Researcher: The target is a heavy-metal-associated domain-containing protein from Gammaproteobacteria: MQANFEIQNMKCMGCVSAVKKAVEALDGVTAVEVDLEGGKATVSGDFDPEQVARVITEAGYPAKVAG

The starting antibody Fv is: VH: QVQLQQSGAELVRPGTSVKVSCKASGYTFTDYMMEWIKQRPGQGLEWIGVINPDVGIANYNEKFRVKATLTADKSSSTAYMQLSSLTSDDSAVYFCARDEFEYWGQGTLVTVSA VL: DIVMTQAAPSVPVTPGESVSISCRSSKSSTNDNGFGQIFWFLQRPGQSPQVLIYRVSNRASGVPDRFSGSGSGTAFTLRISRVEAEDVGVYYCMQSRGFISTFGSGTRLEIK

Co-folded model of the target and the binder:
Amino acid sequence: MQANFEIQNMKCMGCVSAVKKAVEALDGVTAVEVDLEGGKATVSGDFDPEQVARVITEAGYPAKVAG
Amino acid sequence: QVQLQQSGAELVRPGTSVKVSCKASGYTFTDYMMEWIKQRPGQGLEWIGVINPDVGIANYNEKFRVKATLTADKSSSTAYMQLSSLTSDDSAVYFCARDEFEYWGQGTLVTVSA
Amino acid sequence: DIVMTQAAPSVPVTPGESVSISCRSSKSSTNDNGFGQIFWFLQRPGQSPQVLIYRVSNRASGVPDRFSGSGSGTAFTLRISRVEAEDVGVYYCMQSRGFISTFGSGTRLEIK
Repeated sequence: MQANFEIQNMKCMGCVSAVKKAVEALDGVTAVEVDLEGGKATVSGDFDPEQVARVITEAGYPAKVAG
Repeated sequence: QVQLQQSGAELVRPGTSVKVSCKASGYTFTDYMMEWIKQRPGQGLEWIGVINPDVGIANYNEKFRVKATLTADKSSSTAYMQLSSLTSDDSAVYFCARDEFEYWGQGTLVTVSA
Repeated sequence: DIVMTQAAPSVPVTPGESVSISCRSSKSSTNDNGFGQIFWFLQRPGQSPQVLIYRVSNRASGVPDRFSGSGSGTAFTLRISRVEAEDVGVYYCMQSRGFISTFGSGTRLEIK
């Protein structure tokens, strides 16, 4: 599956690295693409979208599942 | 030039705490996470943890989760590692390294002696 | 927890020859989709470690092309061709996944 996430407060490369690291730690995730300028991430694999939003938020960047 | 300048050697007593600093220059401090690494005399490298100075959130090697506390001060571009309840096993050189390990501090020797 | 094993604690080499240093992770497929990253470091006597290789096979800036990394799954290799005296030191592999990094035990390169 593939899901999109809206992510707030991403202003730097460190933010992108942190978001990628948080999501890549989840079992079942196979790809993470982060759009810094758009404030978005696209995640592929077999995962719970709400769990992805939680781990990004816990990494310090408020996130939600996009519609 | 990117530089990571660590605080000087520490000689401390068991049961106390110590705080090692790592001052960053030559780049935007909040753009990169900061890694901390331990090396006991004559031994290999152990990863302690990483801090994101943009948001102040740290992630730790479970072995060090109680021992070490990582913080960062944006205004001084300085990362800190505090070691608590010191024992002789904490005697080591401690390094900071910038995200992806391209730049390393010079190391801080901590000696815990009765 | 992932364990990184460097089975050889030391490797002797004659200057000008090539050498390979091995590293094995306890968890398979660490690099098959870009999530696990394998790094190689050199620590010369009295110095801070320096990164040589990132993402299994990419040389860090300023690292000579006689250093190369390879591997997949659980087995990784650092190759040093035409070894020079300045290459003496301890070589560490490291796996990084998510926020967590784990160093290997180290392999000392010795001139014989």

How does it sit?

Modeller: Every structure and binding verdict here is computed, not measured. Numbering is sequential along each chain; HC and LC mark the antibody's heavy and light chains, and unmarked residues are the target's.

HC Met33 and LC Phe99 rest on the target helix around Ala18 and Lys21, and HC Glu100 forms a salt bridge with Lys21. HC Asp31 pairs backbones with Gly14. In CDR-H2, HC Asn52 and Asp54 hydrogen-bond to Tyr61, while HC Val55 and Ile57 cover Ala59 to Tyr61. LC Phe35 lies against Glu24, Val29 and Thr30.

Researcher: Tell me whether HC N52G and D99G with LC F99K affect binding.

Modeller: They seem to: predicted binding weakens sharply, with no reliable pose. The edits remove a hydrogen-bond partner for Tyr61 and replace a ring beside Lys21 with a like charge; either could matter.

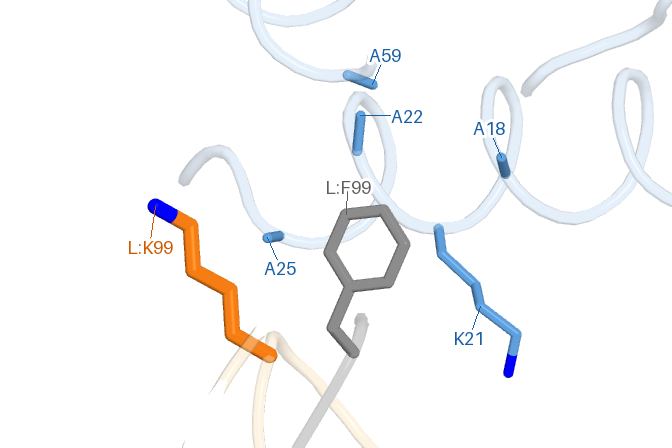
LC F99K overlaid on the earlier pose near Ala18 and Lys21, with the old side chain gray, the new orange and target residues blue. Dashes in these pictures mark polar contacts in a single prediction; only those that persist from model to model count as bonds in the text.

Researcher: Is the binder worse than the baseline, our best design so far, after LC F35I and F99I?

Modeller: Yes, it is predicted to bind far worse and cannot be placed confidently. Isoleucine is still hydrophobic, so ring size or shape probably matters at one or both sites.

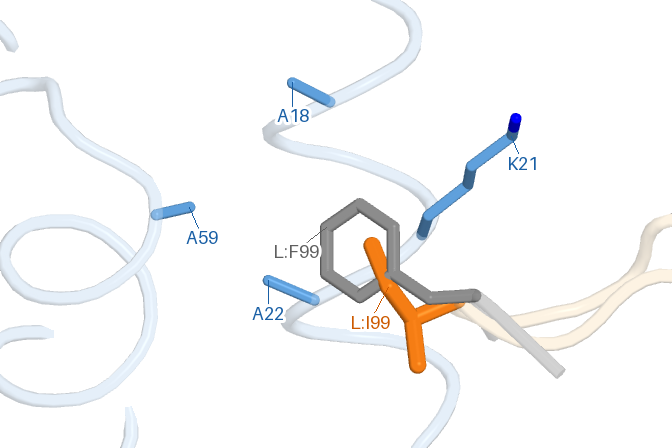
LC F99I near target Ala18, Lys21 and Ala22.

Researcher: Are HC M33F, V55S and I57K with LC I100V deleterious?

Modeller: Yes, severely so in the prediction, and the pose becomes uncertain. The ring may crowd the helix, or the polar replacements may cover Ala59 to Tyr61 poorly.

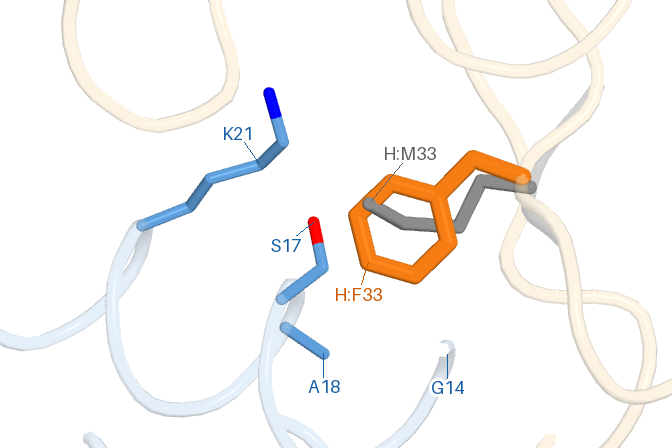
HC M33F overlaid on the earlier pose near target Ser17, Ala18 and Lys21.

Researcher: Rate HC M33L and V55L with LC F99Y: helps, hurts, or neutral?

Modeller: Hurts, as modelled. LC Tyr99 keeps Lys21 but loses Ala18 and Ala22, perhaps because its hydroxyl suits that nonpolar patch badly. HC Leu33 trades Ala18 for Gly14, HC Leu55 loses Gly60, and HC Asp54 no longer bonds to Tyr61.

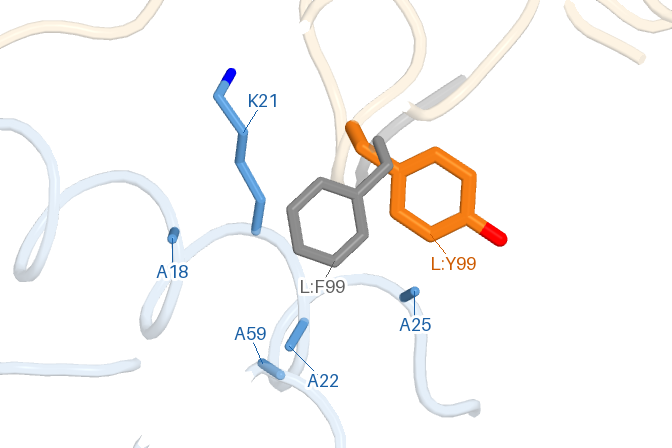
LC F99Y near target Ala18, Lys21 and Ala22.

Researcher: Do HC D54Y and LC F99D confer improved recognition?

Modeller: No, predicted recognition worsens greatly, leaving no trustworthy pose. Aspartate could complement Lys21 but cannot cover the alanines as phenylalanine does. The bulky tyrosine may also contribute.

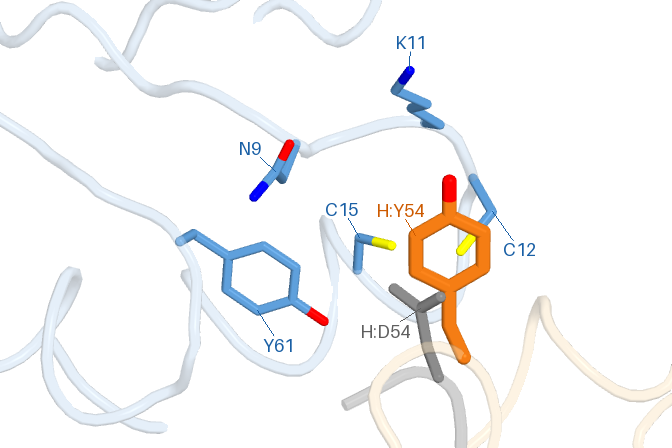
HC D54Y near target Cys12, Cys15 and Tyr61.

Researcher: Compared with the baseline, does the candidate with HC D54H and D99E plus LC D32S bind better?

Modeller: Yes, predicted binding improves, and it becomes the baseline. HC His54 keeps the Tyr61 hydrogen bond and adds packing on Cys15. Where HC Asp99 only grazed Ser17 and Lys21, glutamate, one carbon longer, makes a hydrogen bond and a salt bridge to them. LC Ser32 gains Ala31, and LC Lys27 pairs with target Asp27. No single edit can take the credit.

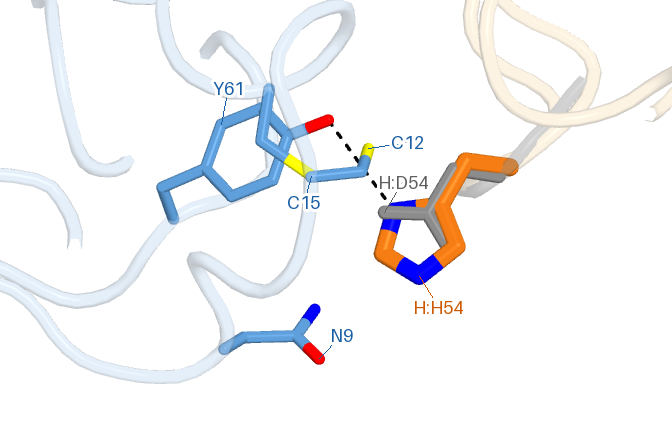
HC D54H near target Cys15 and Tyr61.

Researcher: Tell me whether HC D31N with LC T30P, N31R and S32I affects binding.

Modeller: It doesn't appear to in the prediction, so the baseline stays. HC Asn31 keeps the Gly14 bond, which needs only backbone. LC Ile32 touches Glu24 instead of Ala31. New hydrogen bonds from LC Asn33 to Val32 and Glu33 may offset two lost salt bridges, HC Glu99 to Lys21 and LC Arg97 to Asp27.

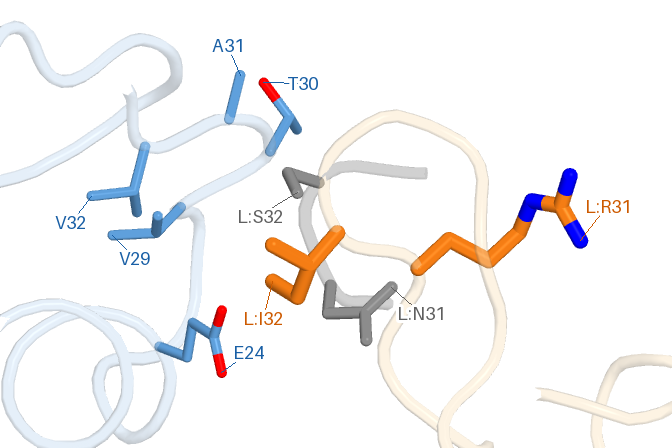
LC S32I and N31R near target Glu24, Val29 and Thr30.

Researcher: Is the binder worse after HC N52S and E99D with LC S32I?

Modeller: Yes, it is expected to bind worse. HC Ser52 loses the Tyr61 bond, and HC Asp99 keeps the Lys21 salt bridge but loses Ser17. LC Ile32 spreads over Glu24 and Val29 to Ala31, yet apparently cannot make up for the shorter side chains.

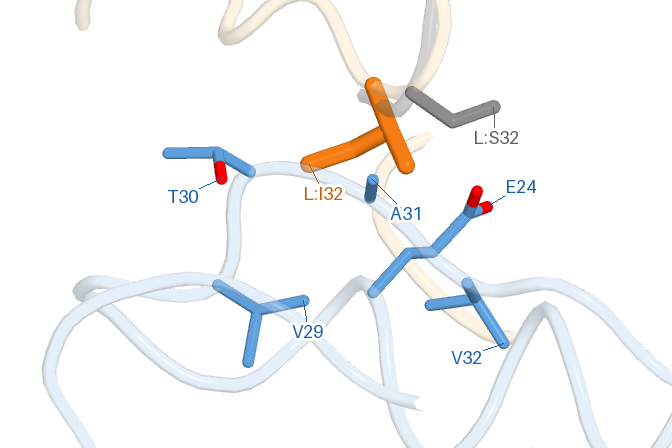
LC S32I near target Glu24, Val29, Thr30 and Ala31.

Researcher: Are LC T30G and G98R deleterious?

Modeller: Yes, the prediction is far poorer, with no dependable pose. LC Thr30 has no steady contact to lose, but LC Gly98 skims Lys21 and Ala25, where arginine could bring crowding and repulsion.

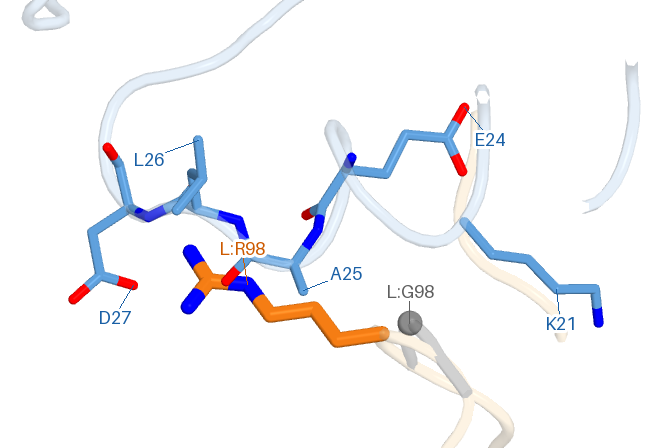
LC G98R overlaid on the earlier pose near target Lys21 and Ala25.

Researcher: Rate HC V55I with I57A.

Modeller: Hurts badly, by prediction. HC Ile55 keeps Tyr61 but loses Gly60, HC Ala57 gives up the light contact with Glu58 to Gly60, and HC Glu99 loses its salt bridge. Such modest changes don't fully explain so large a drop.

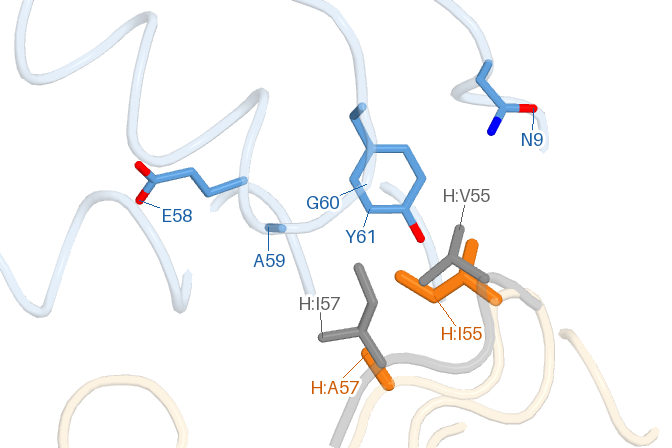
HC V55I and I57A near target Ala59, Gly60 and Tyr61.

Researcher: Do HC N52I and LC R97K improve recognition?

Modeller: No, predicted recognition is unaffected, and neither is kept. HC Ile52 exchanges the Tyr61 bond for packing on Ala18, and HC Thr30 and Asp31 gain backbone bonds to Gly14 and Met13. Against that, LC Lys97 only brushes Asp27, and LC Lys27 and HC Glu99 lose their salt bridges. Gains and losses may cancel.

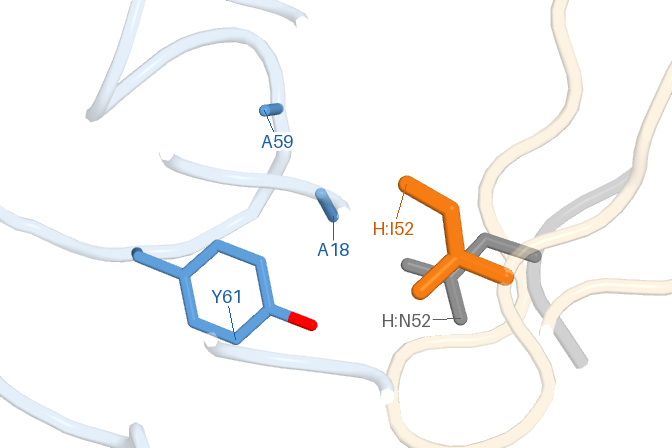
HC N52I near target Ala18, Ala59 and Tyr61.

Researcher: Does the candidate with HC N52F and LC G98Y outdo the baseline?

Modeller: No, predicted binding declines steeply, and no convincing pose emerges. Both edits put rings where smaller residues lie near the target, so crowding is plausible.

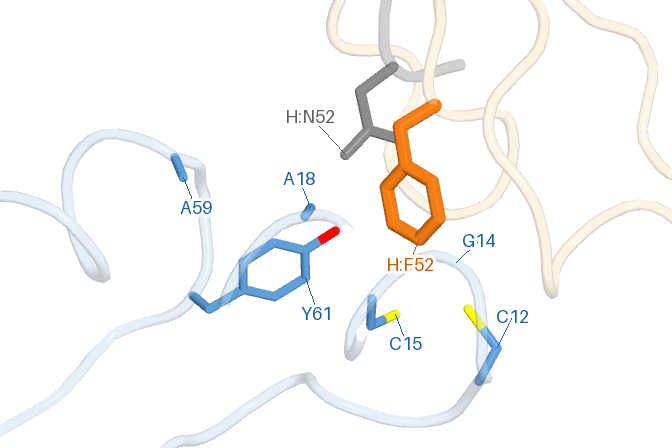
HC N52F near target Ala18, Ala59 and Tyr61.

Researcher: Tell me whether HC D31F and H54N with LC K27R affect binding.

Modeller: They seem to: modelled binding weakens. HC Phe31 retains the Gly14 bond and adds Cys12, and LC Arg27 still pairs with Asp27. HC Asn54 bonds to Tyr61 but loses Cys15, suggesting that histidine's packing matters.

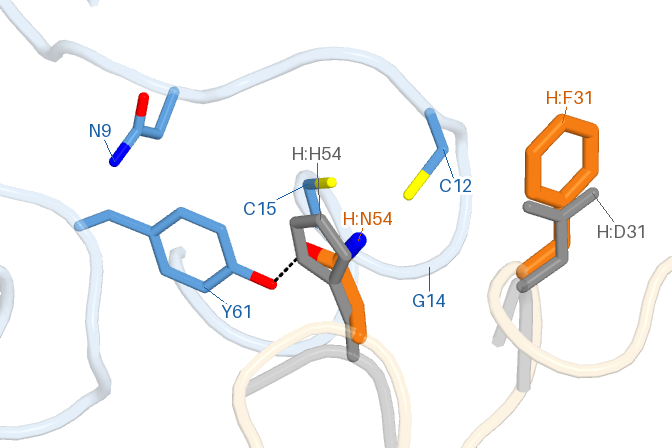
HC D31F and H54N near target Cys12, Gly14, Cys15 and Tyr61.

Researcher: Is the binder worse after HC M33L and V55T with LC S29Y and Q37K?

Modeller: No, it is predicted to bind better, and this is the new baseline. HC Thr30 and Asp31 gain backbone bonds to Gly14 and Met13, which may help. Otherwise the contacts explain little: HC Leu33 loses Ala18, HC Thr55 loses Gly60, and LC Tyr29 makes no steady contact. LC Lys37 puts a like charge near Lys21, whose salt bridge with HC Glu100 disappears.

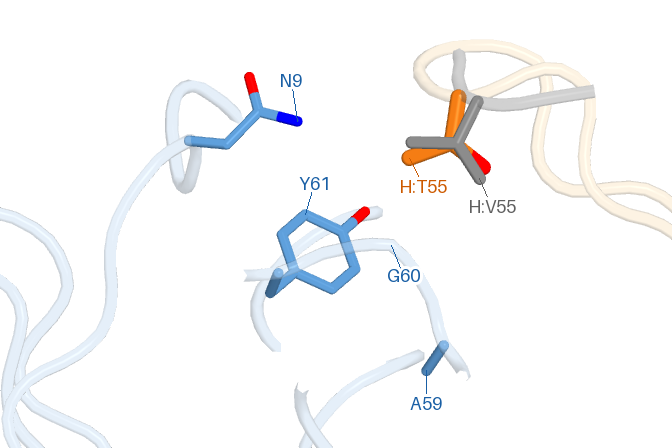
HC V55T near target Ala59, Gly60 and Tyr61.

Researcher: Are HC N52I and I57V deleterious?

Modeller: No, they are predicted to be advantageous, and both are kept. HC Ile52 gives up the Tyr61 bond to pack on Ala18 and Ala59, and HC Val57 settles on Ala59, which isoleucine only grazed. HC Thr55 now bonds to the Ala59 backbone, and HC Leu33 reaches Gly14. Since N52I came out even alongside LC R97K, its value may depend on the accompanying residues.

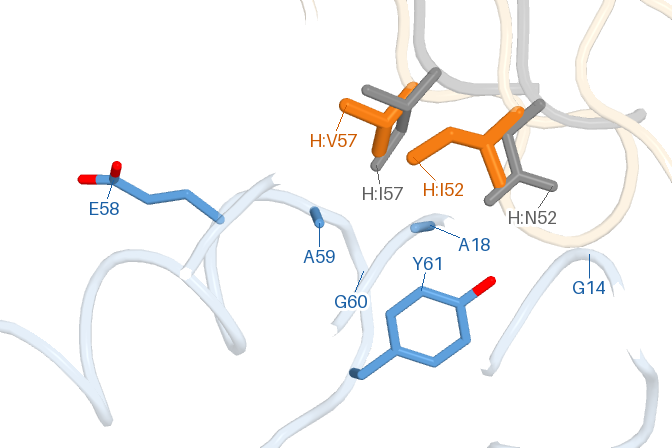
HC N52I and I57V near target Ala18, Ala59 and Tyr61.

Researcher: Which design is best overall?

Modeller: This last candidate, with a confident modelled interface and far better predicted binding than the start. It carries HC M33L, N52I, D54H, V55T, I57V and D99E, and LC S29Y, D32S and Q37K: VH: QVQLQQSGAELVRPGTSVKVSCKASGYTFTDYLMEWIKQRPGQGLEWIGVIIPHTGVANYNEKFRVKATLTADKSSSTAYMQLSSLTSDDSAVYFCAREEFEYWGQGTLVTVSA VL: DIVMTQAAPSVPVTPGESVSISCRSSKSYTNSNGFGKIFWFLQRPGQSPQVLIYRVSNRASGVPDRFSGSGSGTAFTLRISRVEAEDVGVYYCMQSRGFISTFGSGTRLEIK

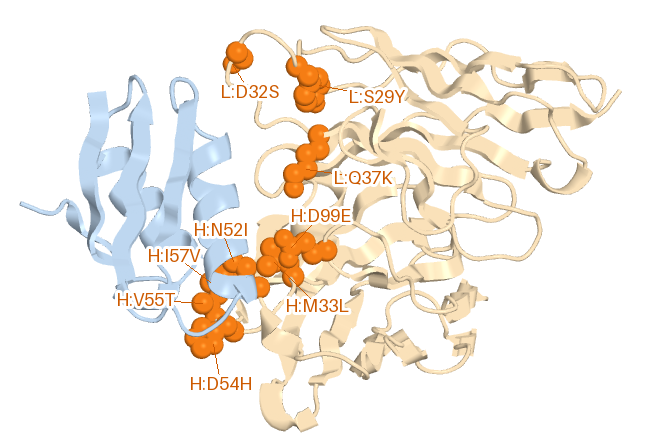
The final complex, with the target pale blue, the binder pale orange and side chains that differ from the start as orange spheres.

Researcher: What does this target want from a binder?

Modeller: The predictions favor compact hydrophobic side chains at HC 33, 52 and 57, against the helix around Ala18 and against Ala59, with threonine at HC 55 bonding to the nearby backbone. They favor histidine at HC 54, which in the final design bonds to Asn9 and packs on Lys11, Cys12 and Cys15, while the backbones of HC 30 and 31 hold Met13 and Gly14. Glutamate at HC 99 reaches both Ser17 and Lys21, LC Lys27 and Arg97 complement target Asp27, and phenylalanines at LC 35 and 99 provide broad packing.

Avoid replacing LC Phe99, putting rings at HC 33 or 52, enlarging LC Gly98, or shrinking HC 57 to alanine. Each appears only in candidates predicted to bind worse, though always with other edits, so the individual blame is inferred.